# Fitting a nanobody to the helices of a HEAT repeat protein

The surface covered by this nanobody was a mostly helical patch near the C-terminal end of the target sequence, which came from a Rikenellaceae HEAT repeat domain-containing protein and may represent one domain of it. Hydrophobic side chains lay among charged ones, and a short loop finished the chain.

Target sequence: MGTVKDTIHTTELDTAYLRGRQLLEKRKYAQALYVLHDYRDRNTAIALLSLGQDREALRILEALPATATSEYLRAIACSRLGRKAEGRRHFLEACRRDERMEYRAALDPEIDELLKN

Starting nanobody: QVQLQESGGGLVQAGGSLRLSCAASGTELEFAPSGWYRQAPGKERELVAGISLMGRTKYADSVKGRFTISRDNAKNTVYLQMNSLKPEDTAVYYCAVARGVSWLREEDYDYWGQGTQVTVSS

Structure prediction before any mutation:
């Protein structure tokens, strides 16, 4: 991952990226992915997960810096792919990084499924 | 199938100590909150101590400073160390394990042991 790519993403004029984010907010995931697929960042992964493309979402998440949010999304992706042991470890790590993830998880059916015996 | 087996109860003199153990099978306690409840004759079941997924603890006011909950993930066991026991602590003690992340209310706990009797004589 080069710093040149990061510089490109800091543009004040990157209206395509902003439109992609707006489409995500409106839950228009297929349209959002069309716009966001080349950015390959957290928002790309969110669009992929929302469309059920869990393996590709996980590939992107694995390449991103670990944050509480990226670990939480990895937990969901892993759970959907049948990798519950791995998903549970990512979920605990998300909670260690940001205790607010524990509160988010209390209302999240994806986490209920991950922790279900 | 989740099963919880309590042990360590019994008869003890006031001022004494007991250590309760709850061994779990069919679930991994590393990924579930757990706790201890107790029920004395003629009274409602009440929380004694709970431990969250991330290790935060909560205690009933009546046991603070005397009881300590802990969890050993390697042994898949939750403990209640009970010191300075009083006759008022006499009850059946139940181990409980939560279904999900929430752990502060009795209805958060789906799995329960059969209980172990603790009797504190004067």
């Amino acid at each position: 991952m080069g710093t040149v790519k990061d510089t490109i993403h800091t543009t004040e004029l990157d209206t395509a990226y902003l439109r992609g984010r707006q489409l995500l907010e409106k839950r228009k995931y297929a349209q959002a992915l069309y716009v966001l697929h080349d950015y390959r960042d957290r928002n790309t992964a969110i669009a992929l997960l929302s469309l059920g493309q869990d393996r590709e979402a996980l590939r992107i998440l694995e390449a991103l810096p670990a944050t509480a949010t990226s670990e939480y999304l990895r937990a969901i992706a892993c759970s959907r792919l049948g990798r519950k042991a791995e998903g549970r470890r990512h979920f605990l790590e998300a909670c260690r990084r940001d205790e607010r993830m524990e509160y988010r998880a209390a209302l999240d059916p994806e986490i209920d499924e991950l922790l279900k015996n | 199938q989740v099963q919880l087996q309590e042990s360590g109860g019994g008869l003890v003199q006031a001022g004494g100590s007991l250590r309760l153990s709850c061994a779990a099978s069919g679930t991994e306690l590393e990924f579930a909150p757990s706790g201890w409840y107790r029920q004395a004759p003629g009274k409602e079941r009440e929380l004694v101590a709970g431990i969250s997924l991330m290790g935060r603890t909560k205690y009933a006011d009546s046991v603070k400073g005397r009881f300590t909950i802990s969890r050993d993930n390697a042994k898949n066991t939750v403990y209640l160390q009970m010191n300075s026991l009083k006759p008022e602590d006499t009850a059946v003690y139940y181990c409980a394990v939560a279904r999900g992340v929430s752990w502060l209310r009795e209805e958060d706990y789906d799995y329960w042991g059969q209980g172990t009797q603790v009797t504190v004589s004067s």

Every structure and effect on binding here was computed from a predicted interface, and none was measured. Residues are numbered sequentially along each chain, without an antibody numbering scheme.

At the start, the nanobody's CDR1 loop lay against target Arg88, Leu92 and Asn117. CDR2 covered target Phe91, Leu92, Cys95 and Arg96 and formed a salt bridge to Glu102, while CDR3 touched target Phe91 and Glu102. Each step applied one or more changes to the incumbent, the best design so far, and was judged against it.

## The three loops and their footholds

Step 1 combined E28D in CDR1 with L53I and K58Y in CDR2, and the predicted effect was neutral. The shorter Asp28 gave up the salt bridge to target Arg88 and only brushed Asn117. Binder Leu53 had rested against target Phe91 and Leu92, whereas Ile53 grazed Leu92, Glu102 and Leu115. Position 58 had no lasting contact either way. The starting design remained the incumbent.

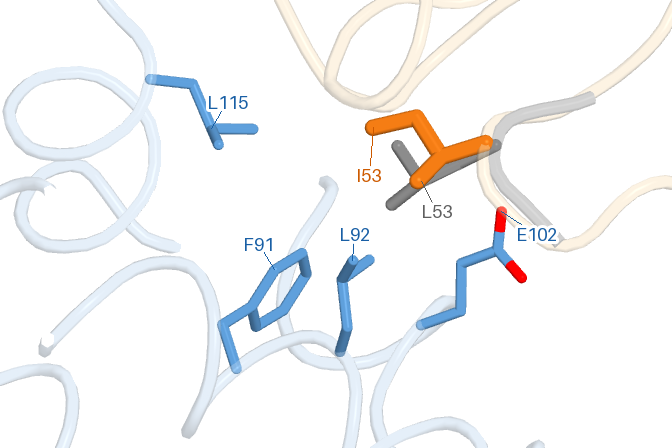
L53I beside target Phe91, Leu92, Glu102 and Leu115, with the old side chain in gray, the new one in orange and target residues in blue. These views use one predicted model apiece and draw its polar contacts as dashes; only those that persist from model to model count as bonds in the text.

R99S in CDR3, step 2, left predicted binding about the same. Binder Arg99 had no steady partner, and serine only skimmed target Leu115 and Lys116. Elsewhere, binder Arg56 gained a salt bridge to target Glu99, with no evident benefit. The change was not kept.

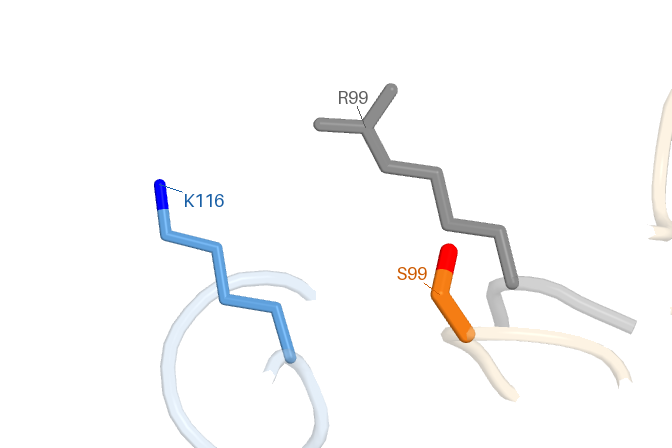
R99S near target Lys116.

Step 3 made F31L in CDR1, R56K in CDR2 and Y111F in CDR3, for a large predicted loss. Leu31 lay against target Arg88 and Leu92, as phenylalanine had. The salt bridge from position 56 moved from target Glu102 to Glu99, position 111 stayed out of steady contact, and the backbone of binder Gly26 gained a hydrogen bond to target Asn117. Either the missing aromatic ring or the redirected charge could have mattered, but neither was isolated.

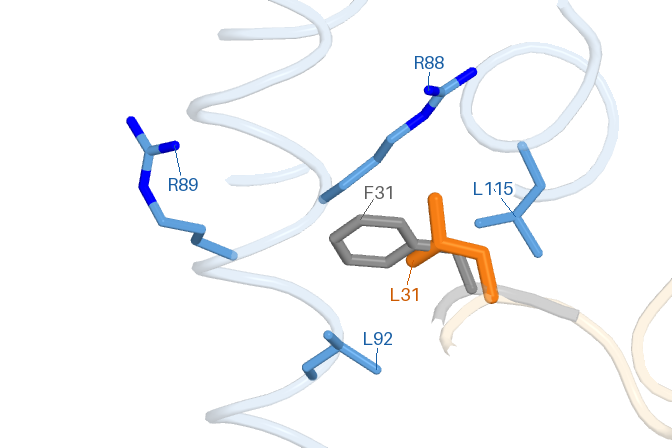
F31L among target Arg88, Arg89, Leu92 and Leu115.

In step 4, M54Q in CDR2 was computed to be strongly unfavorable. Met54 had nestled against target Cys95 and Arg96. With glutamine, the nanobody could not be placed reliably, so there were no new contacts to interpret. Glutamine is similar in length but ends in a polar amide, which suggested that this spot preferred a hydrophobic side chain.

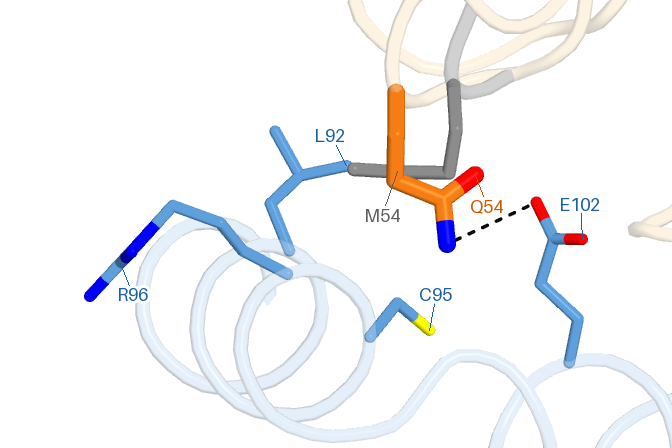
M54Q with target Leu92, Cys95, Arg96 and Glu102.

T27H in CDR1 followed in step 5 and made no appreciable predicted difference. Thr27 had hydrogen-bonded to target Asn117, while histidine made only glancing contact with Leu115 and Asn117. The backbone of binder Gly26 picked up a hydrogen bond to the same asparagine, perhaps compensating. Threonine stayed.

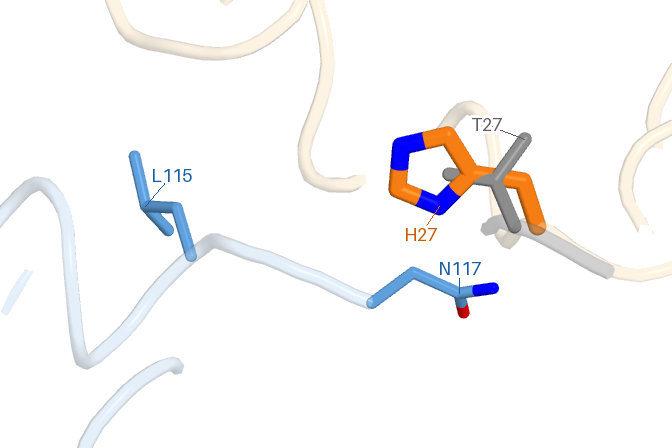
T27H near target Leu115 and Asn117.

Step 6, R56N in CDR2, was computed to be neutral. The salt bridge from Arg56 to target Glu102 dwindled to a faint touch. Exposed charge pairs often contribute little because water solvates each partner well, and that may have applied here. The incumbent kept its arginine.

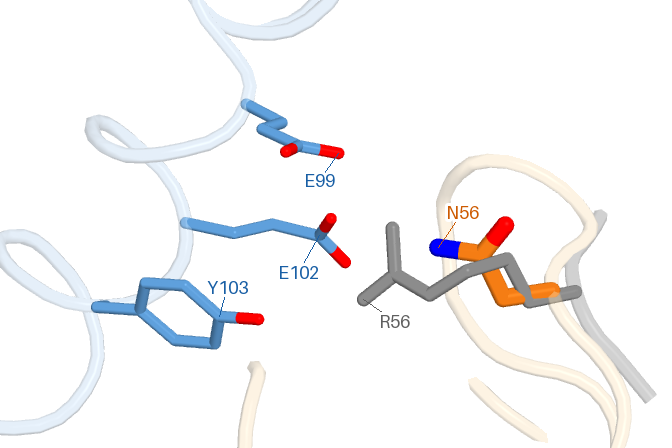
R56N with target Glu99, Glu102 and Tyr103.

E30S in CDR1, step 7, was predicted to weaken binding. Glu30 had leaned on target Leu92, which serine hardly reached. Glutamate carries a short hydrocarbon stem beneath its charge, and that stem may have helped cover the leucine.

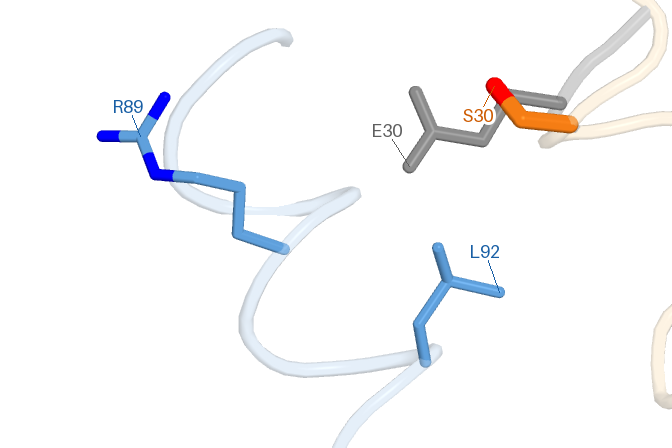
E30S beside target Arg89 and Leu92.

## CDR2 and CDR3 around target Glu102

Step 8 brought together G55R in CDR2 with R99G and V101A in CDR3, and the predicted effect was positive. Arg55, like the glycine before it, had no steady target contact, and Gly99 came lightly against target Asp112, Leu115 and Lys116. Binder Val101 had pressed on target Phe91 and Glu102, but the smaller alanine sat against Ala105.

Meanwhile, target Glu102 gained hydrogen bonds from binder Ser52 and the backbones of Leu53 and Met54. Backbone amides and a serine hydroxyl make good partners for a carboxylate. Trimming the valine may have made room for this arrangement, although no single change could be credited. All three entered the new incumbent.

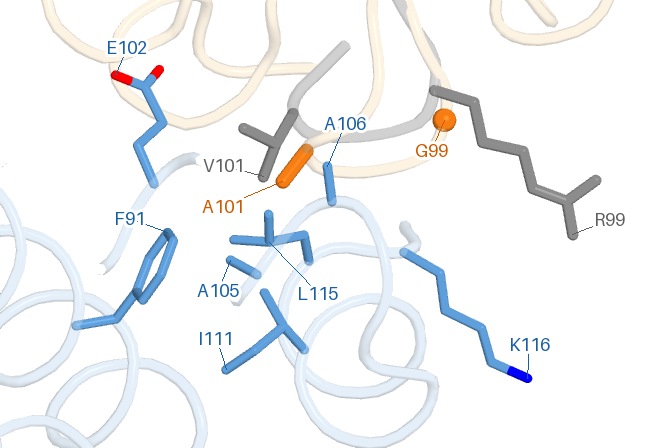
V101A and R99G with target Phe91, Glu102, Ala105, Ala106, Ile111, Leu115 and Lys116.

In step 9, S52P in CDR2 was predicted to weaken binding sharply. Proline has no hydrogen bond donor, and Ser52's bond to target Glu102 became a marginal contact. That glutamate also lost its packing with binder Met54 and its salt bridge with Arg56. Binder Leu53 gained packing against target Leu92 and Glu102, and the Arg55 backbone bonded to Glu102, but these evidently did not make up the difference.

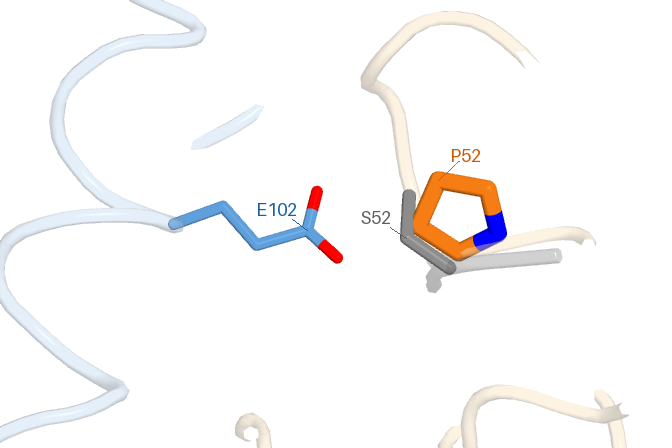
S52P next to target Glu102.

For L53M in CDR2, step 10, the predicted effect was negative. Methionine preserved both the contact with target Phe91 and the backbone hydrogen bond to Glu102, so the contacts did not explain the result. Possibly its flexible, unbranched chain was more costly to hold in place.

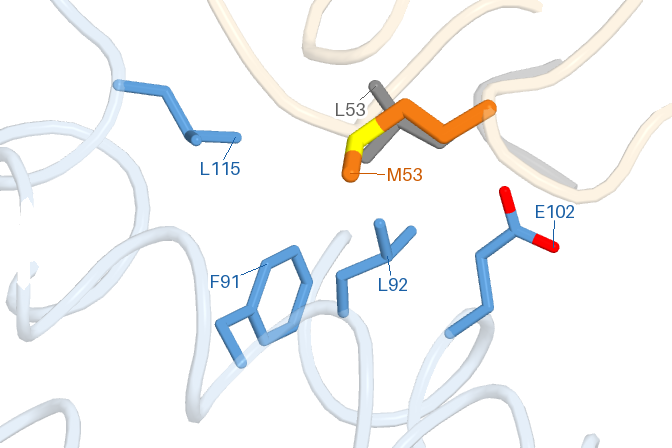
L53M among target Phe91, Leu92, Glu102 and Leu115.

Step 11 restored the original CDR3 residue with G99R, and predicted binding was essentially unchanged. Both residues only grazed target Asp112, Leu115 and Lys116. This implied that the gain in step 8 came from G55R, V101A or the pair. Gly99 remained in the incumbent.

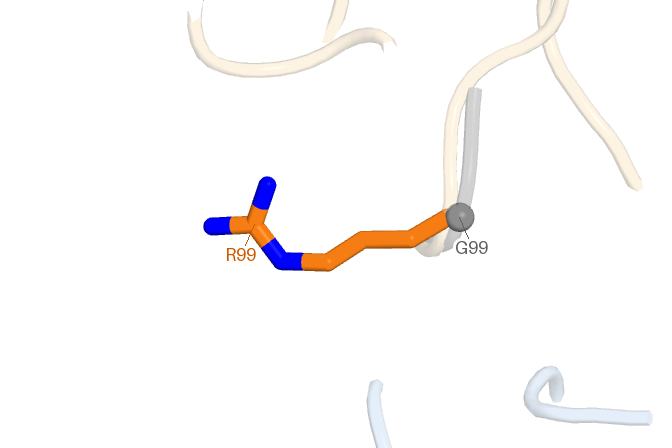
G99R, with no target residue close enough to be drawn.

S52M in CDR2 gave a large predicted loss in step 12. Methionine lay against target Glu102 without serine's hydrogen bond, and binder Ser102 lost its contact with target Ala106. New backbone hydrogen bonds joined binder Gly26 to target Asn117 and binder Ala101 to target Asp112, and Leu53 settled against target Leu92. As with proline, the likely problem was the removal of a small donor beside the carboxylate.

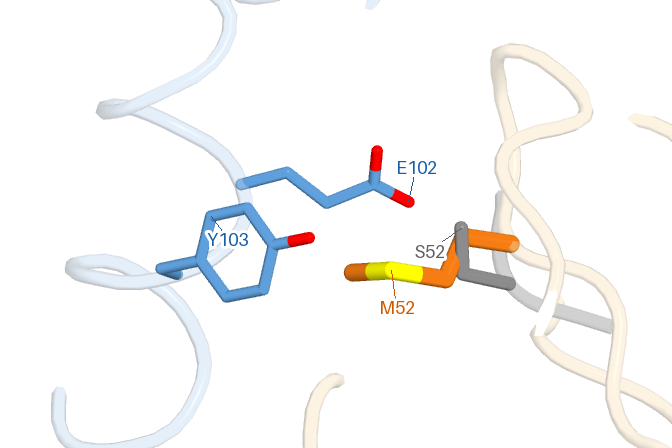
S52M beside target Glu102 and Tyr103.

Step 13 combined S52D and R56L in CDR2 with G99N in CDR3 and was computed to be highly unfavorable. In the incumbent, Ser52 and Arg56 both engaged target Glu102, Arg56 also lay against Tyr103, and Gly99 made only faint contacts. The variant yielded no trustworthy placement. Putting a negative charge beside the glutamate while removing a positive one could have caused repulsion, though the individual effects were not separable.

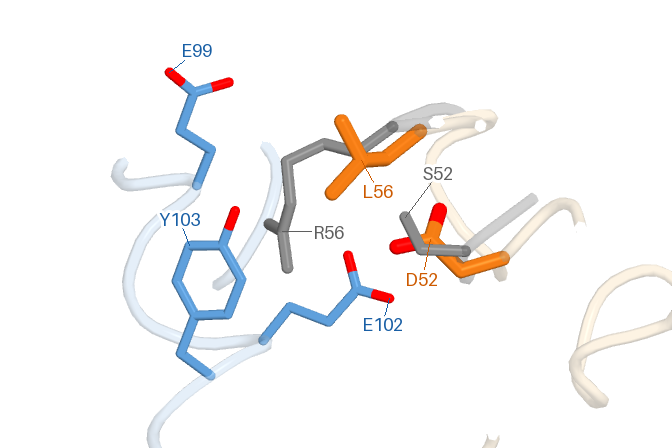
R56L and S52D with target Glu99, Glu102 and Tyr103.

## CDR2 along target Phe91 and Cys95

Step 14 tried L53I alone, and it was predicted to strengthen binding. Isoleucine retained the backbone hydrogen bond to target Glu102 but lost leucine's packing against Phe91, so the contacts offered no clear reason. Its branch close to the backbone may have steadied the loop. Ile53 was carried forward. The same change had been part of a neutral set in step 1, where its companions or the earlier loop arrangement could have masked a benefit.

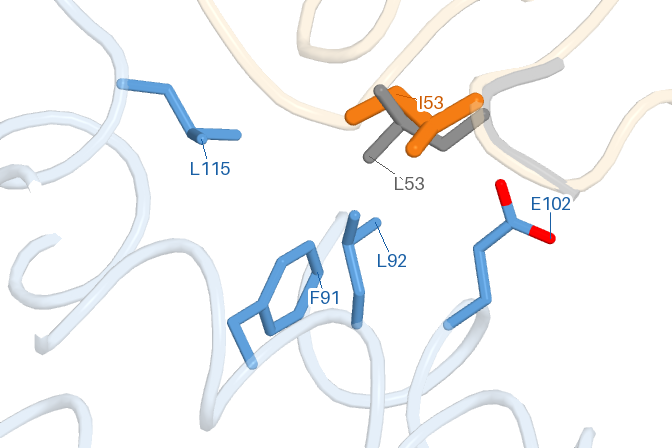
L53I with target Phe91, Leu92, Glu102 and Leu115.

I53V, step 15, was computed to be unfavorable. The backbone hydrogen bond to target Glu102 survived, but binder Arg56 lost its packing against that residue. Valine branches like isoleucine and is one carbon smaller, so branching alone was apparently insufficient. Together with leucine and methionine, it suggested that both size and shape counted here.

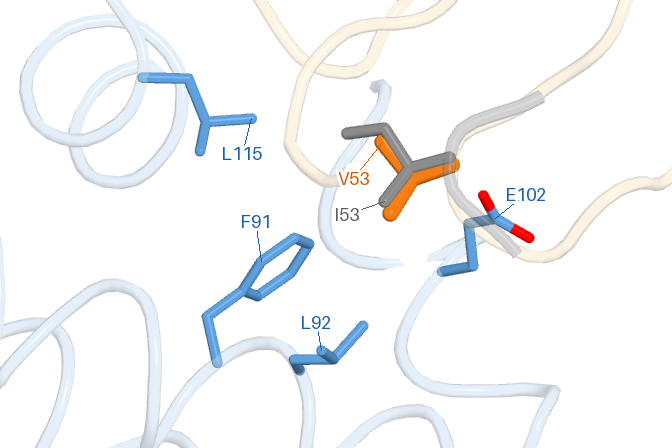
I53V among target Phe91, Leu92, Glu102 and Leu115.

Step 16 applied M54Q to the current incumbent, and the predicted effect was strongly negative. Like methionine, glutamine lay against target Cys95 and Glu102 and bonded to Glu102 through its backbone. The matching contacts left chemistry as the likely explanation: an amide is costly to take out of water unless it finds polar partners of its own. That reading also fitted step 4.

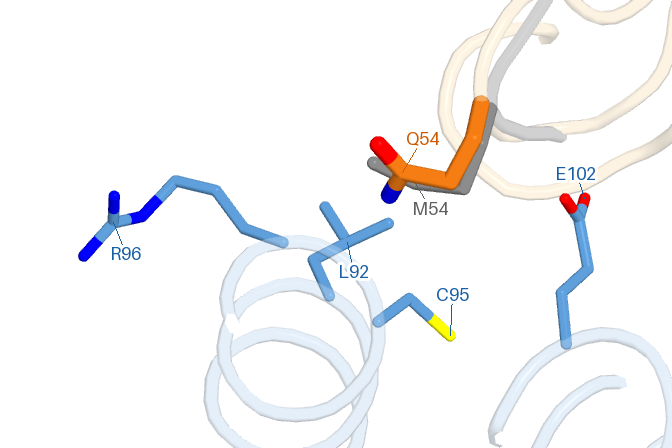
M54Q beside target Leu92, Cys95, Arg96 and Glu102.

## The CDR3 and CDR1 sides of the site

A101G in CDR3, step 17, produced a large predicted loss. Alanine's methyl group had rested on target Ala105. Glycine instead made a backbone hydrogen bond to target Asp112, while binder Ile53 gained contact with target Leu115. Removing the methyl probably sacrificed a snug fit and may also have loosened the loop.

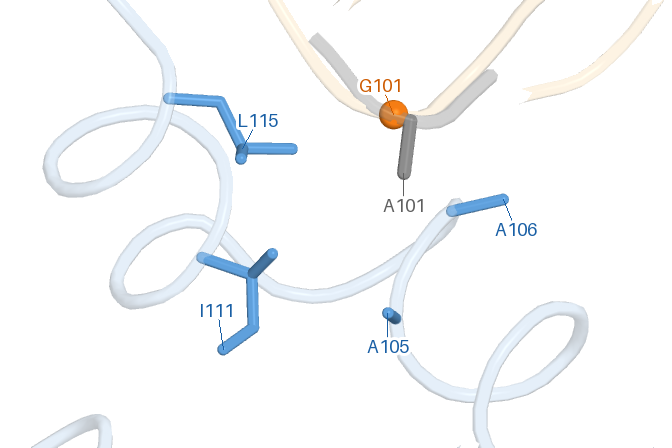
A101G with target Ala105, Ala106, Ile111 and Leu115.

In step 18, G100K in CDR3 was computed to be favorable. Gly100 had scarcely reached target Asp112 and Leu115, whereas lysine lay along Asp112. The added surface and the nearby opposite charge may both have helped, although no salt bridge appeared. Binder Arg56 lost its packing against target Glu102, as in step 15, so that contact alone did not seem decisive. Lys100 joined the incumbent.

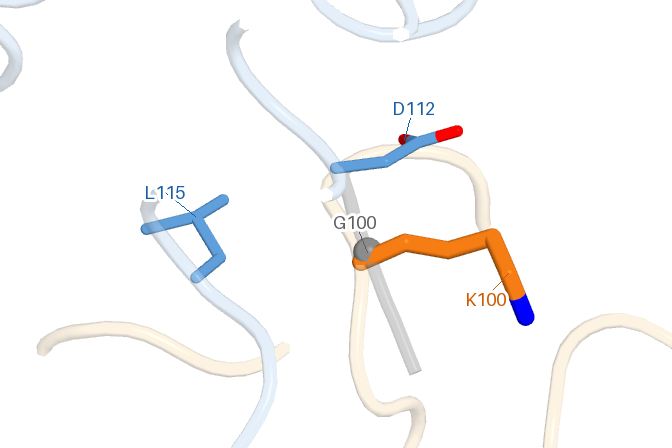
G100K near target Asp112 and Leu115.

Step 19, F31Y in CDR1, left predicted binding about level. Tyrosine covered target Arg88 and Leu92 just as phenylalanine had, and its extra hydroxyl added no evident interaction. Phe31 was retained.

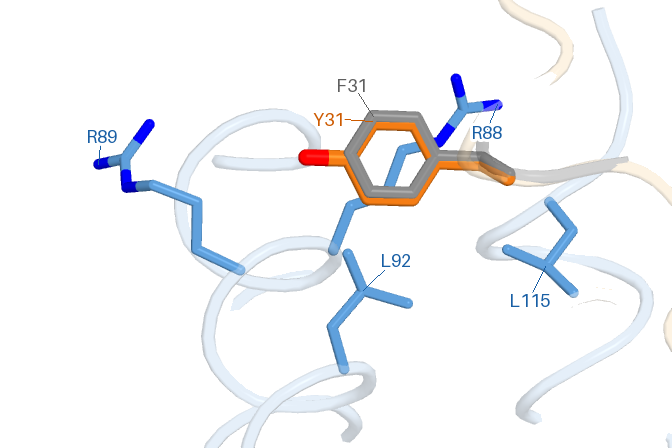
F31Y among target Arg88, Arg89, Leu92 and Leu115.

## The whole interface

The best design overall was the incumbent from step 18, carrying L53I, G55R, R99G, G100K and V101A. It showed a large predicted gain over the start, and its interface was modelled with confidence.

Final nanobody: QVQLQESGGGLVQAGGSLRLSCAASGTELEFAPSGWYRQAPGKERELVAGISIMRRTKYADSVKGRFTISRDNAKNTVYLQMNSLKPEDTAVYYCAVAGKASWLREEDYDYWGQGTQVTVSS

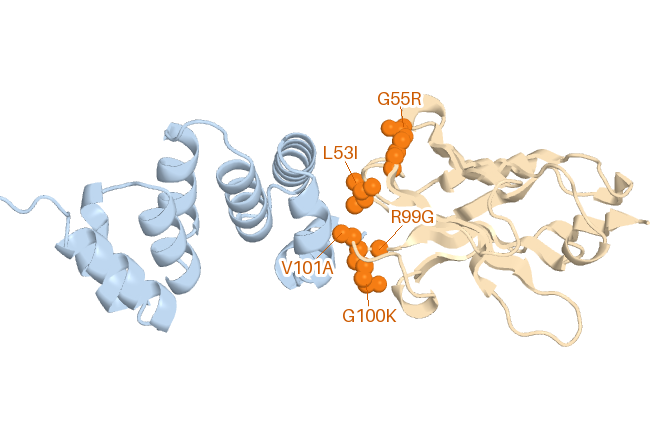
The whole final complex, with the target in pale blue, the nanobody in pale orange and the side chains that differ from the start as orange spheres.

The predictions favored a binder built around target Glu102, which was held by binder Ser52 and the backbones of Ile53 and Met54. They called for a small hydrogen bond donor at 52, isoleucine over leucine, methionine or valine at 53, and hydrophobic methionine at 54 against target Cys95. Binder Arg56 ended with salt bridges to target Glu99 and Glu102 and a hydrogen bond to Tyr103, though asparagine had been tolerated there in the starting design.

In CDR3, the favored residues were lysine at 100 beside target Asp112 and a compact alanine at 101 against Ala105, with binder Ser102 resting on target Ala106. Binder position 99 accepted arginine, serine or glycine. In CDR1, glutamate at 30 and either phenylalanine or tyrosine at 31 covered target Leu92, while Thr27 and framework Val2 met target Asn117.

The changes to avoid, by these predictions, were proline or a bulky residue at binder position 52, a polar amide at 54, shortening 30 to serine and stripping 101 to glycine. An acid at 52 and leucine at 31 were also suspect, but each was seen only alongside other changes.